The binder covers a mostly helical surface of a phage holin from Thermodesulfobacteriota: one helix, the loop that follows it, the next helix and the C-terminal end. Small and nonpolar side chains there are interspersed with charged ones. The binder is a nanobody, numbered sequentially along its chain, as is the target.

Target: MNALKLMLSSMWGFVKPFARQFLTKAGPVLAKAAMEAVTVTATMHGSASHEKRDKAYDLIIDDLKQQGVAMGTDVSTSMVNAAIEVAVQNLKDK

Starting nanobody: QVQLVESGGGSVQAGGSLRLSCAASGNTFSTNAYGWFRQAPGKEREGVAALSSSGTIAYYADSVKGRFTVSLDNAKNTVYLQMNSLKPEDTALYYCAAYAGSLDYDGENGNEADYWGQGTQVTVSA

Predicted structure:
Amino acid sequence: MNALKLMLSSMWGFVKPFARQFLTKAGPVLAKAAMEAVTVTATMHGSASHEKRDKAYDLIIDDLKQQGVAMGTDVSTSMVNAAIEVAVQNLKDK
Amino acid sequence: QVQLVESGGGSVQAGGSLRLSCAASGNTFSTNAYGWFRQAPGKEREGVAALSSSGTIAYYADSVKGRFTVSLDNAKNTVYLQMNSLKPEDTALYYCAAYAGSLDYDGENGNEADYWGQGTQVTVSA
């Protein structure tokens, strides 16, 4: 199973209330953005975990915007935060 | 198993531009992210930018944000650092780095990169 499929399956428990949004283009785009944003922010020195999460959130939002995925319509703040937590766990398991 | 070779360094006057290149070879499939770092004489090495291995998400240090752009040419396996509006304080030895292993998110220190280039000198005169 590739990393994207694993990421999507891991997110399912957190995103069930938004299943329609998650099963469209938005789910895979969010999952990929979260994995990548968490990866690059993991390289930050001198930053607390919450500072890295805040930065990852901003990077995800920017990428979603460039990909045509709308906050509130296609994804929610809760979905983004869940994706961050799953991505953090997946980095550790690598 | 990843080799990184930087090029593009040199001397330029303040306000000028340079583009650094980092050619990656070997087993790049395992690479999670690339980083650019710099070290000025007598100072600690610092992170400048990081780029996801797909080339789509980038992070920048506050001191370079808006002036530097990191990018990836997938066909050439080459990471670029476009440096605009250069200042004397940008003078440093610049290193390309690659991250391939597990990354820890809980600590305050960043993760150590797994592979490093030899560095390319950038000198910005007033």

Nothing here is measured; every structure and every effect on binding comes from a model. Each variant is built on and compared with the best design so far, the template.

## Position 105

Replacing tyrosine 105 with glutamine in CDR3 makes predicted affinity fall sharply. The tyrosine lies against the target's Val38, Thr41, Ala42, Lys52, Arg53 and Val88, with hydrogen bonds to Thr41 and Lys52. The variant cannot be placed reliably, presumably because a flexible amide is a poor substitute for that broad ring.

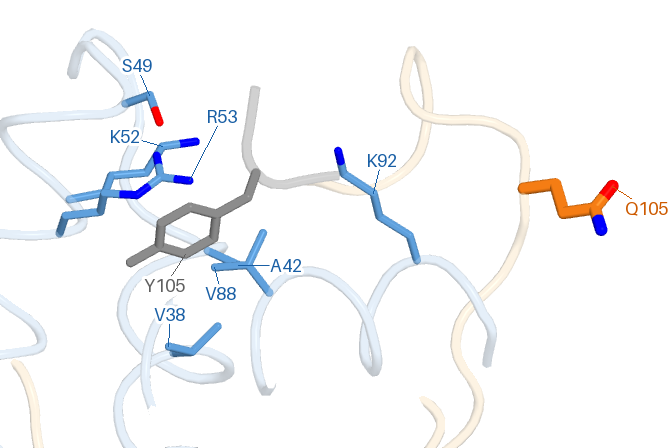
Tyrosine 105 to glutamine, overlaid on the template's pose near target Val38, Lys52 and Val88, with the old side chain gray, the new orange and target residues blue. Each close-up shows one of several predicted models, with close polar atoms joined by dashes; the discussion ignores those that don't recur across predictions.

## Positions 99 and 110

Tyrosine 99 to proline with glycine 110 to alanine is computed to be strongly unfavorable. In the template, Tyr99 rests on target Thr43, and the Gly110 backbone hydrogen-bonds to target Met44 and His45. No dependable pose emerges. Both replacements restrict the backbone, so either could distort CDR3.

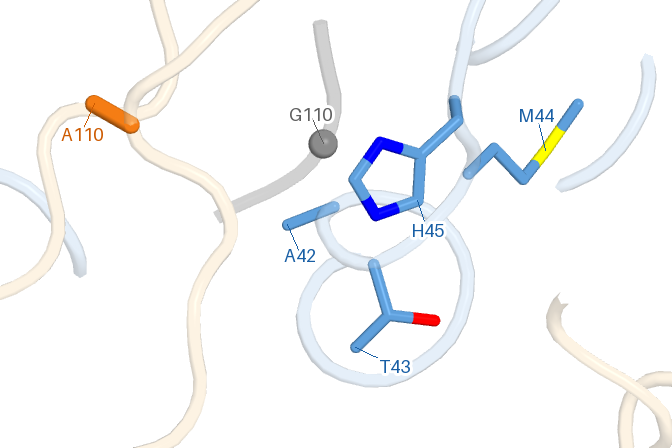
Glycine 110 to alanine, overlaid on the template's pose beside target Ala42 to His45.

## Position 56

With threonine 56 changed to arginine in CDR2, predicted affinity rises. The threonine hydrogen-bonds to target Glu36; the arginine instead reaches along target Lys32 and forms a salt bridge with Asp63. The ion pair and added packing apparently outweigh the lysine's nearby positive charge. This variant becomes the template.

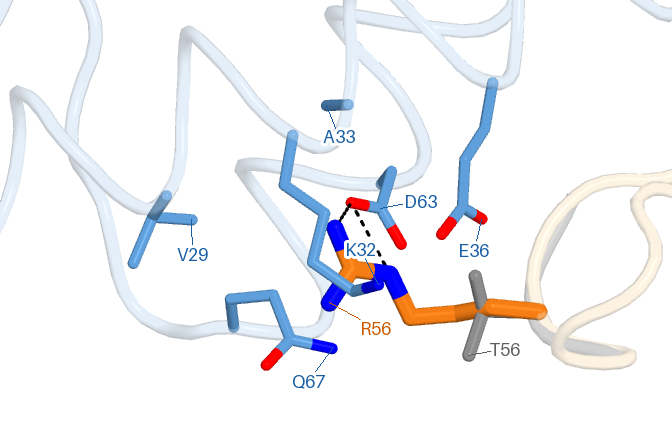
Threonine 56 to arginine, with target Lys32, Glu36 and Asp63.

## Positions 99 and 103

Tyrosine 99 to tryptophan plus leucine 103 to methionine makes the nanobody more likely to bind, by the model. Trp99 still rests on target Thr43, now joined by the binder's Ala50. Met103 keeps the leucine's contacts with target Ala42 and Leu91 and adds a backbone hydrogen bond to Leu91. Its flexibility may let the loop settle closer, though the two effects cannot be separated. Both replacements are carried forward.

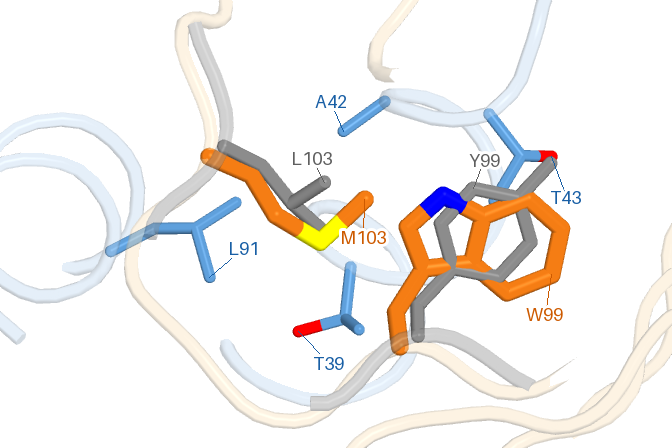
Leucine 103 to methionine and tyrosine 99 to tryptophan, with target Ala42, Thr43 and Leu91.

## Position 51

Leucine 51 to phenylalanine is computed to be unfavorable. Either side chain only grazes target Val40, so the effect is probably indirect. The binder's Ser52 and Asp106 lose hydrogen bonds to target Glu36 and Ser49, but new backbone bonds form to Glu36 and Lys94, leaving no clear explanation.

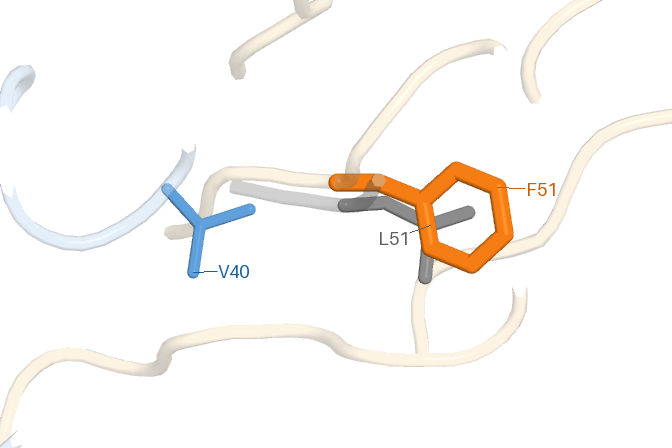
Leucine 51 to phenylalanine, near target Val40.

## Positions 33, 57 and 105

Combining alanine 33 to glycine, isoleucine 57 to valine and tyrosine 105 to serine brings a large fall in predicted affinity, with no trustworthy pose. In the template, the binder's Ala33 hardly reaches target Thr39, but Ile57 covers target Ala33, Glu36, Ala37, Leu59 and Asp63. All three side chains shrink. Losing the Tyr105 ring is a likely cause, given the glutamine result, but is not isolated here.

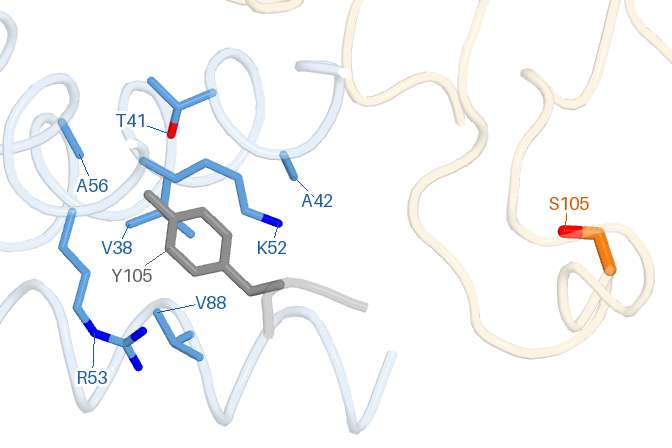
Tyrosine 105 to serine, overlaid on the template's pose among target Val38, Thr41, Lys52 and Val88.

## Position 99

Predicted affinity stays about level when tryptophan 99 becomes threonine. The smaller residue still touches target Thr43. CDR3 gives up some polar contacts, including the salt bridge from Asp106 to target Lys92, while the binder's Ala50 and Tyr59 gain packing. A large ring seems dispensable here, though the template keeps its tryptophan.

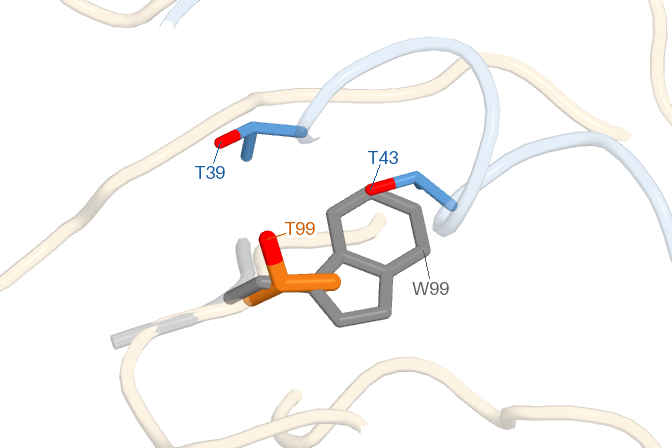
Tryptophan 99 to threonine, beside target Thr39 and Thr43.

## Positions 59, 105 and 111

A variant carrying tyrosine 59 to phenylalanine, tyrosine 105 to isoleucine and asparagine 111 to arginine is far less likely to bind, by the model. The template's Tyr59 lies on target Val40, Met44 and Lys55, and its Asn111 hydrogen-bonds to the backbone of target Ala42. The variant's placement is uncertain. Isoleucine offers neither the ring nor the hydroxyl of Tyr105, but the other replacements may also contribute.

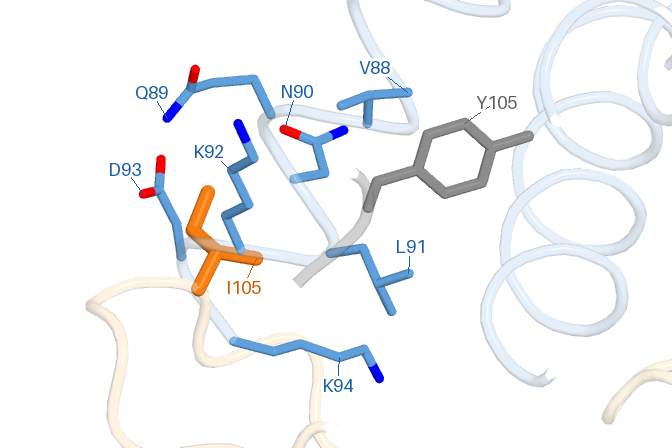
Tyrosine 105 to isoleucine, overlaid on the template's pose, with target Val88 to Lys94 drawn.

## Positions 32, 102 and 107

Together, asparagine 32 to lysine, serine 102 to glycine and glycine 107 to serine are computed to be roughly neutral. Position 32 loses its hydrogen bond to target Lys94, position 102 its packing on Lys92 and Lys94, and Asp106 its salt bridge to Lys92. Ser107 retains the backbone bond to target Lys52. The contacts with those C-terminal lysines thus appear to count for little, and the template stands.

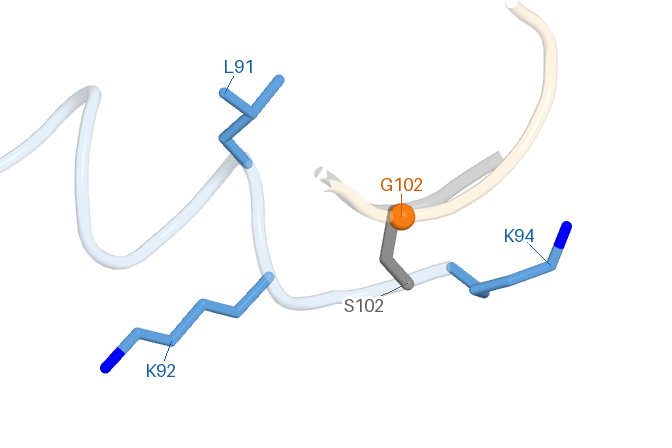
Serine 102 to glycine, near target Leu91, Lys92 and Lys94.

## Position 33

Changing alanine 33 to valine in CDR1 leaves predicted affinity essentially unchanged. Valine reaches target Thr39 and Thr43, where alanine only brushes Thr39, but the binder's Ala50 loses its contact with Thr43. One small contact seems to be traded for another, and the template keeps alanine.

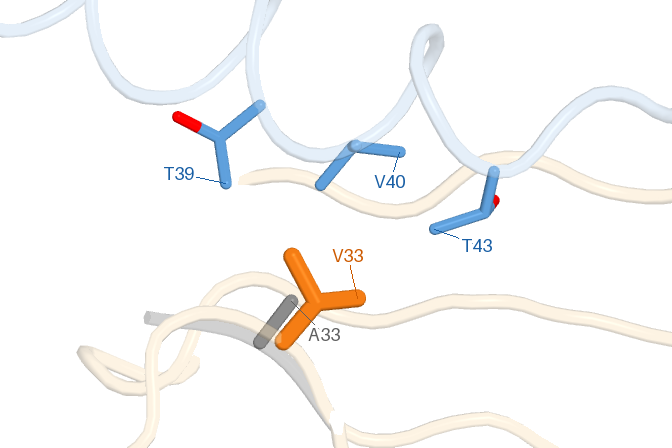
Alanine 33 to valine, with target Thr39, Val40 and Thr43.

## Position 107

Glycine 107 to arginine is about as likely to bind as the template, by the model, and is not kept. The bond to target Lys52 comes from the backbone and survives, which probably explains the tolerance. The binder's Met103 gains a backbone bond to target Lys92 as Asp106 loses its salt bridge there.

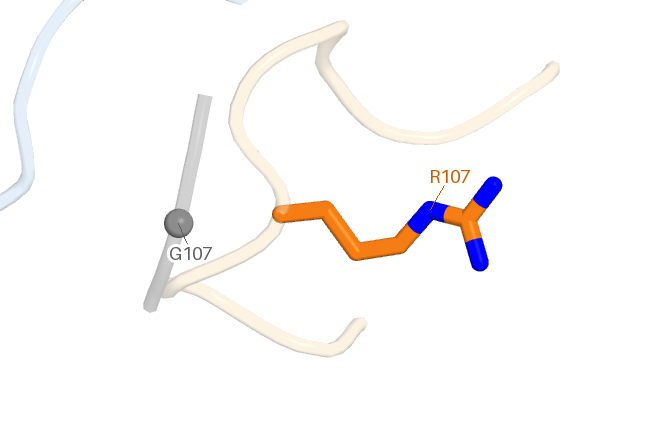
Glycine 107 to arginine, with no target residue close enough to draw.

## Positions 32, 57 and 103

Predicted affinity falls with asparagine 32 to threonine, isoleucine 57 to threonine and methionine 103 to serine. Thr32 touches target Lys94 without the former hydrogen bond. Thr57 hydrogen-bonds to target Glu36 but abandons Ala33, Ala37, Leu59 and Asp63. Ser103 holds target Leu91 but not Ala42, which also loses its bond from the binder's Asn111. Short polar side chains plausibly leave too much nonpolar surface uncovered.

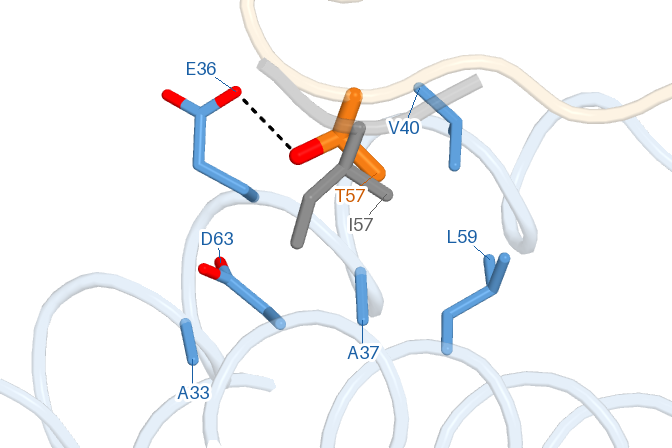
Isoleucine 57 to threonine, with target Glu36, Ala37 and Leu59.

## Positions 32, 56 and 57

The combination of asparagine 32 to glutamine, arginine 56 to leucine and isoleucine 57 to valine is computed to be unfavorable. Gln32 loses the hydrogen bond to target Lys94, Leu56 cannot pair with target Asp63, and Val57 no longer reaches target Ala33 or Asp63. Since an earlier variant tolerates losing the Lys94 bond, the CDR2 losses are the likelier cause.

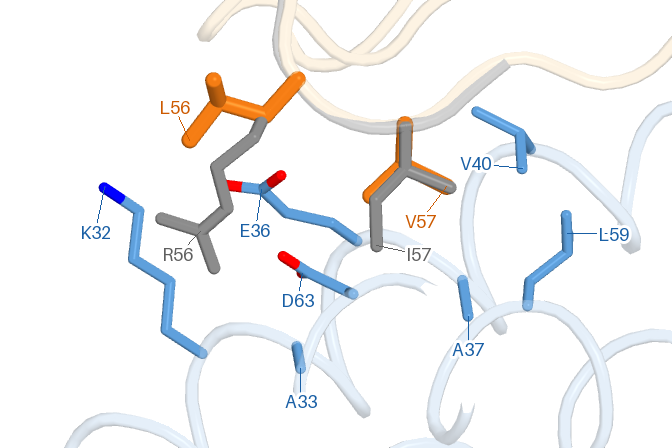
Arginine 56 to leucine and isoleucine 57 to valine, with target Lys32, Glu36, Leu59 and Asp63.

## Position 56

On replacing arginine 56 with asparagine, predicted affinity falls steeply and no reliable pose remains. Asparagine is neutral and probably too short to reproduce the arginine's packing on target Lys32 and Gln67 or its reach to Asp63. That suggests why it fares worse, but not why by so much, since the starting threonine also lacks the salt bridge.

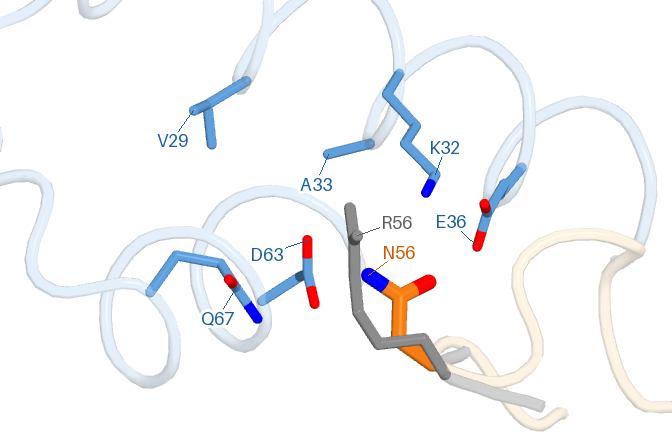
Arginine 56 to asparagine, overlaid on the template's pose near target Lys32, Asp63 and Gln67.

## Position 101

Glycine 101 to asparagine is computed to make little difference and is not retained. Both residues sit at the fringe of the interface, scarcely meeting target Lys94. A new backbone hydrogen bond from the binder's Ser30 to that lysine brings no evident benefit.

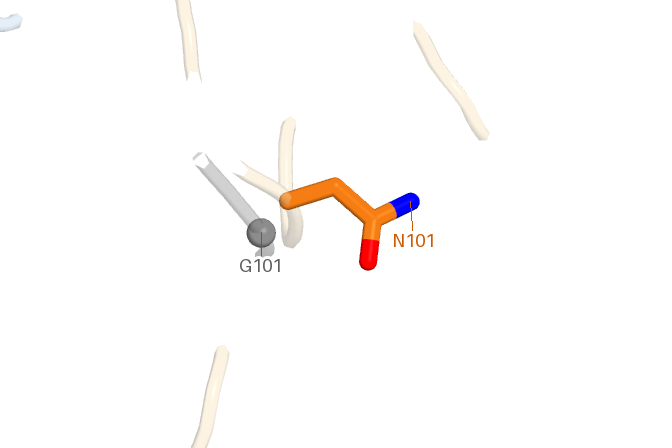
Glycine 101 to asparagine, with no target residue near enough to show.

## Positions 33, 54 and 59

Predicted affinity rises with alanine 33 to valine, serine 54 to glycine and tyrosine 59 to arginine. Val33 again contacts target Thr39 and Thr43. Gly54 gives up the serine's hydrogen bond to target Glu36, while the backbones of Arg56 and Ile57 gain bonds to it. Arg59 keeps the packing on target Val40 and Met44, leaves Lys55, and hydrogen-bonds to the Val40 and Thr43 backbones and the Thr43 side chain. Valine alone makes little difference, which points toward CDR2 without separating its two replacements. All three enter the template.

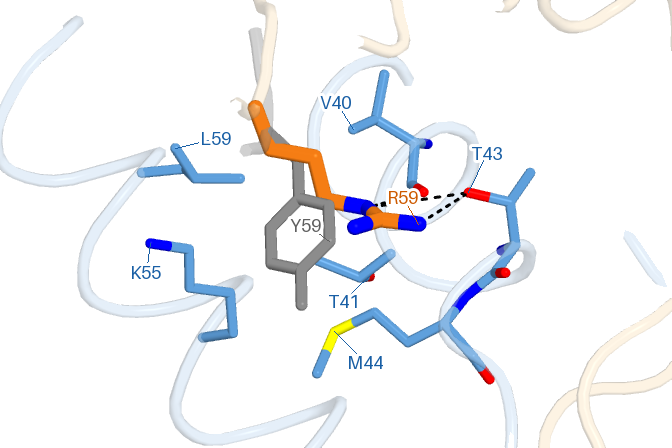
Tyrosine 59 to arginine, with target Val40, Thr43, Met44 and Lys55.

## Positions 56, 57 and 59

Arginine 56 to asparagine, isoleucine 57 to leucine and arginine 59 to tyrosine make binding less likely, by the model. Asn56 loses the salt bridge to target Asp63, Leu57 misses target Ala33, and Tyr59 returns to target Lys55 without the arginine's hydrogen bonds. Target Glu36 also loses bonds from binder positions 52, 56 and 57. The cost is probably shared, although this time a pose survives with Asn56.

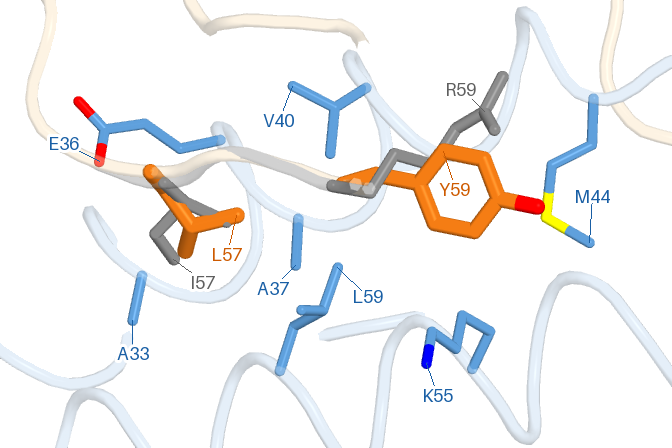
Isoleucine 57 to leucine and arginine 59 to tyrosine, with target Ala33, Glu36, Val40 and Met44.

## What the target wants

The best design carries Val33, Gly54, Arg56, Arg59, Trp99 and Met103. Its modelled interface is confident, and its predicted affinity is far above that of the starting nanobody.

Final nanobody: QVQLVESGGGSVQAGGSLRLSCAASGNTFSTNVYGWFRQAPGKEREGVAALSSGGRIARYADSVKGRFTVSLDNAKNTVYLQMNSLKPEDTALYYCAAWAGSMDYDGENGNEADYWGQGTQVTVSA

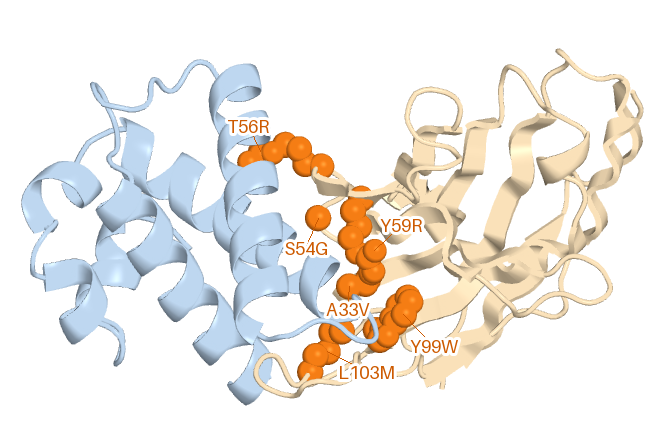
The final complex, with the target pale blue, the binder pale orange and side chains that differ from the start as orange spheres.

The predictions favor a binder anchored through CDR2 and CDR3. In CDR3, they favor tyrosine at 105, filling the site between target Val38, Lys52 and Val88, and a nonpolar residue such as methionine at 103, against Ala42 and Leu91. In CDR2, they favor arginine at 56 to reach target Asp63 and, on evidence from combined replacements, isoleucine at 57 to cover Ala37 and Leu59 and arginine at 59 to hydrogen-bond with Val40 and Thr43.

Binder positions 33, 101 and 107 tolerate the single replacements tried, and 99 accepts threonine. The predictions argue against removing Tyr105, shortening the side chains at 56 and 57, putting phenylalanine at 51, or combining proline at 99 with alanine at 110.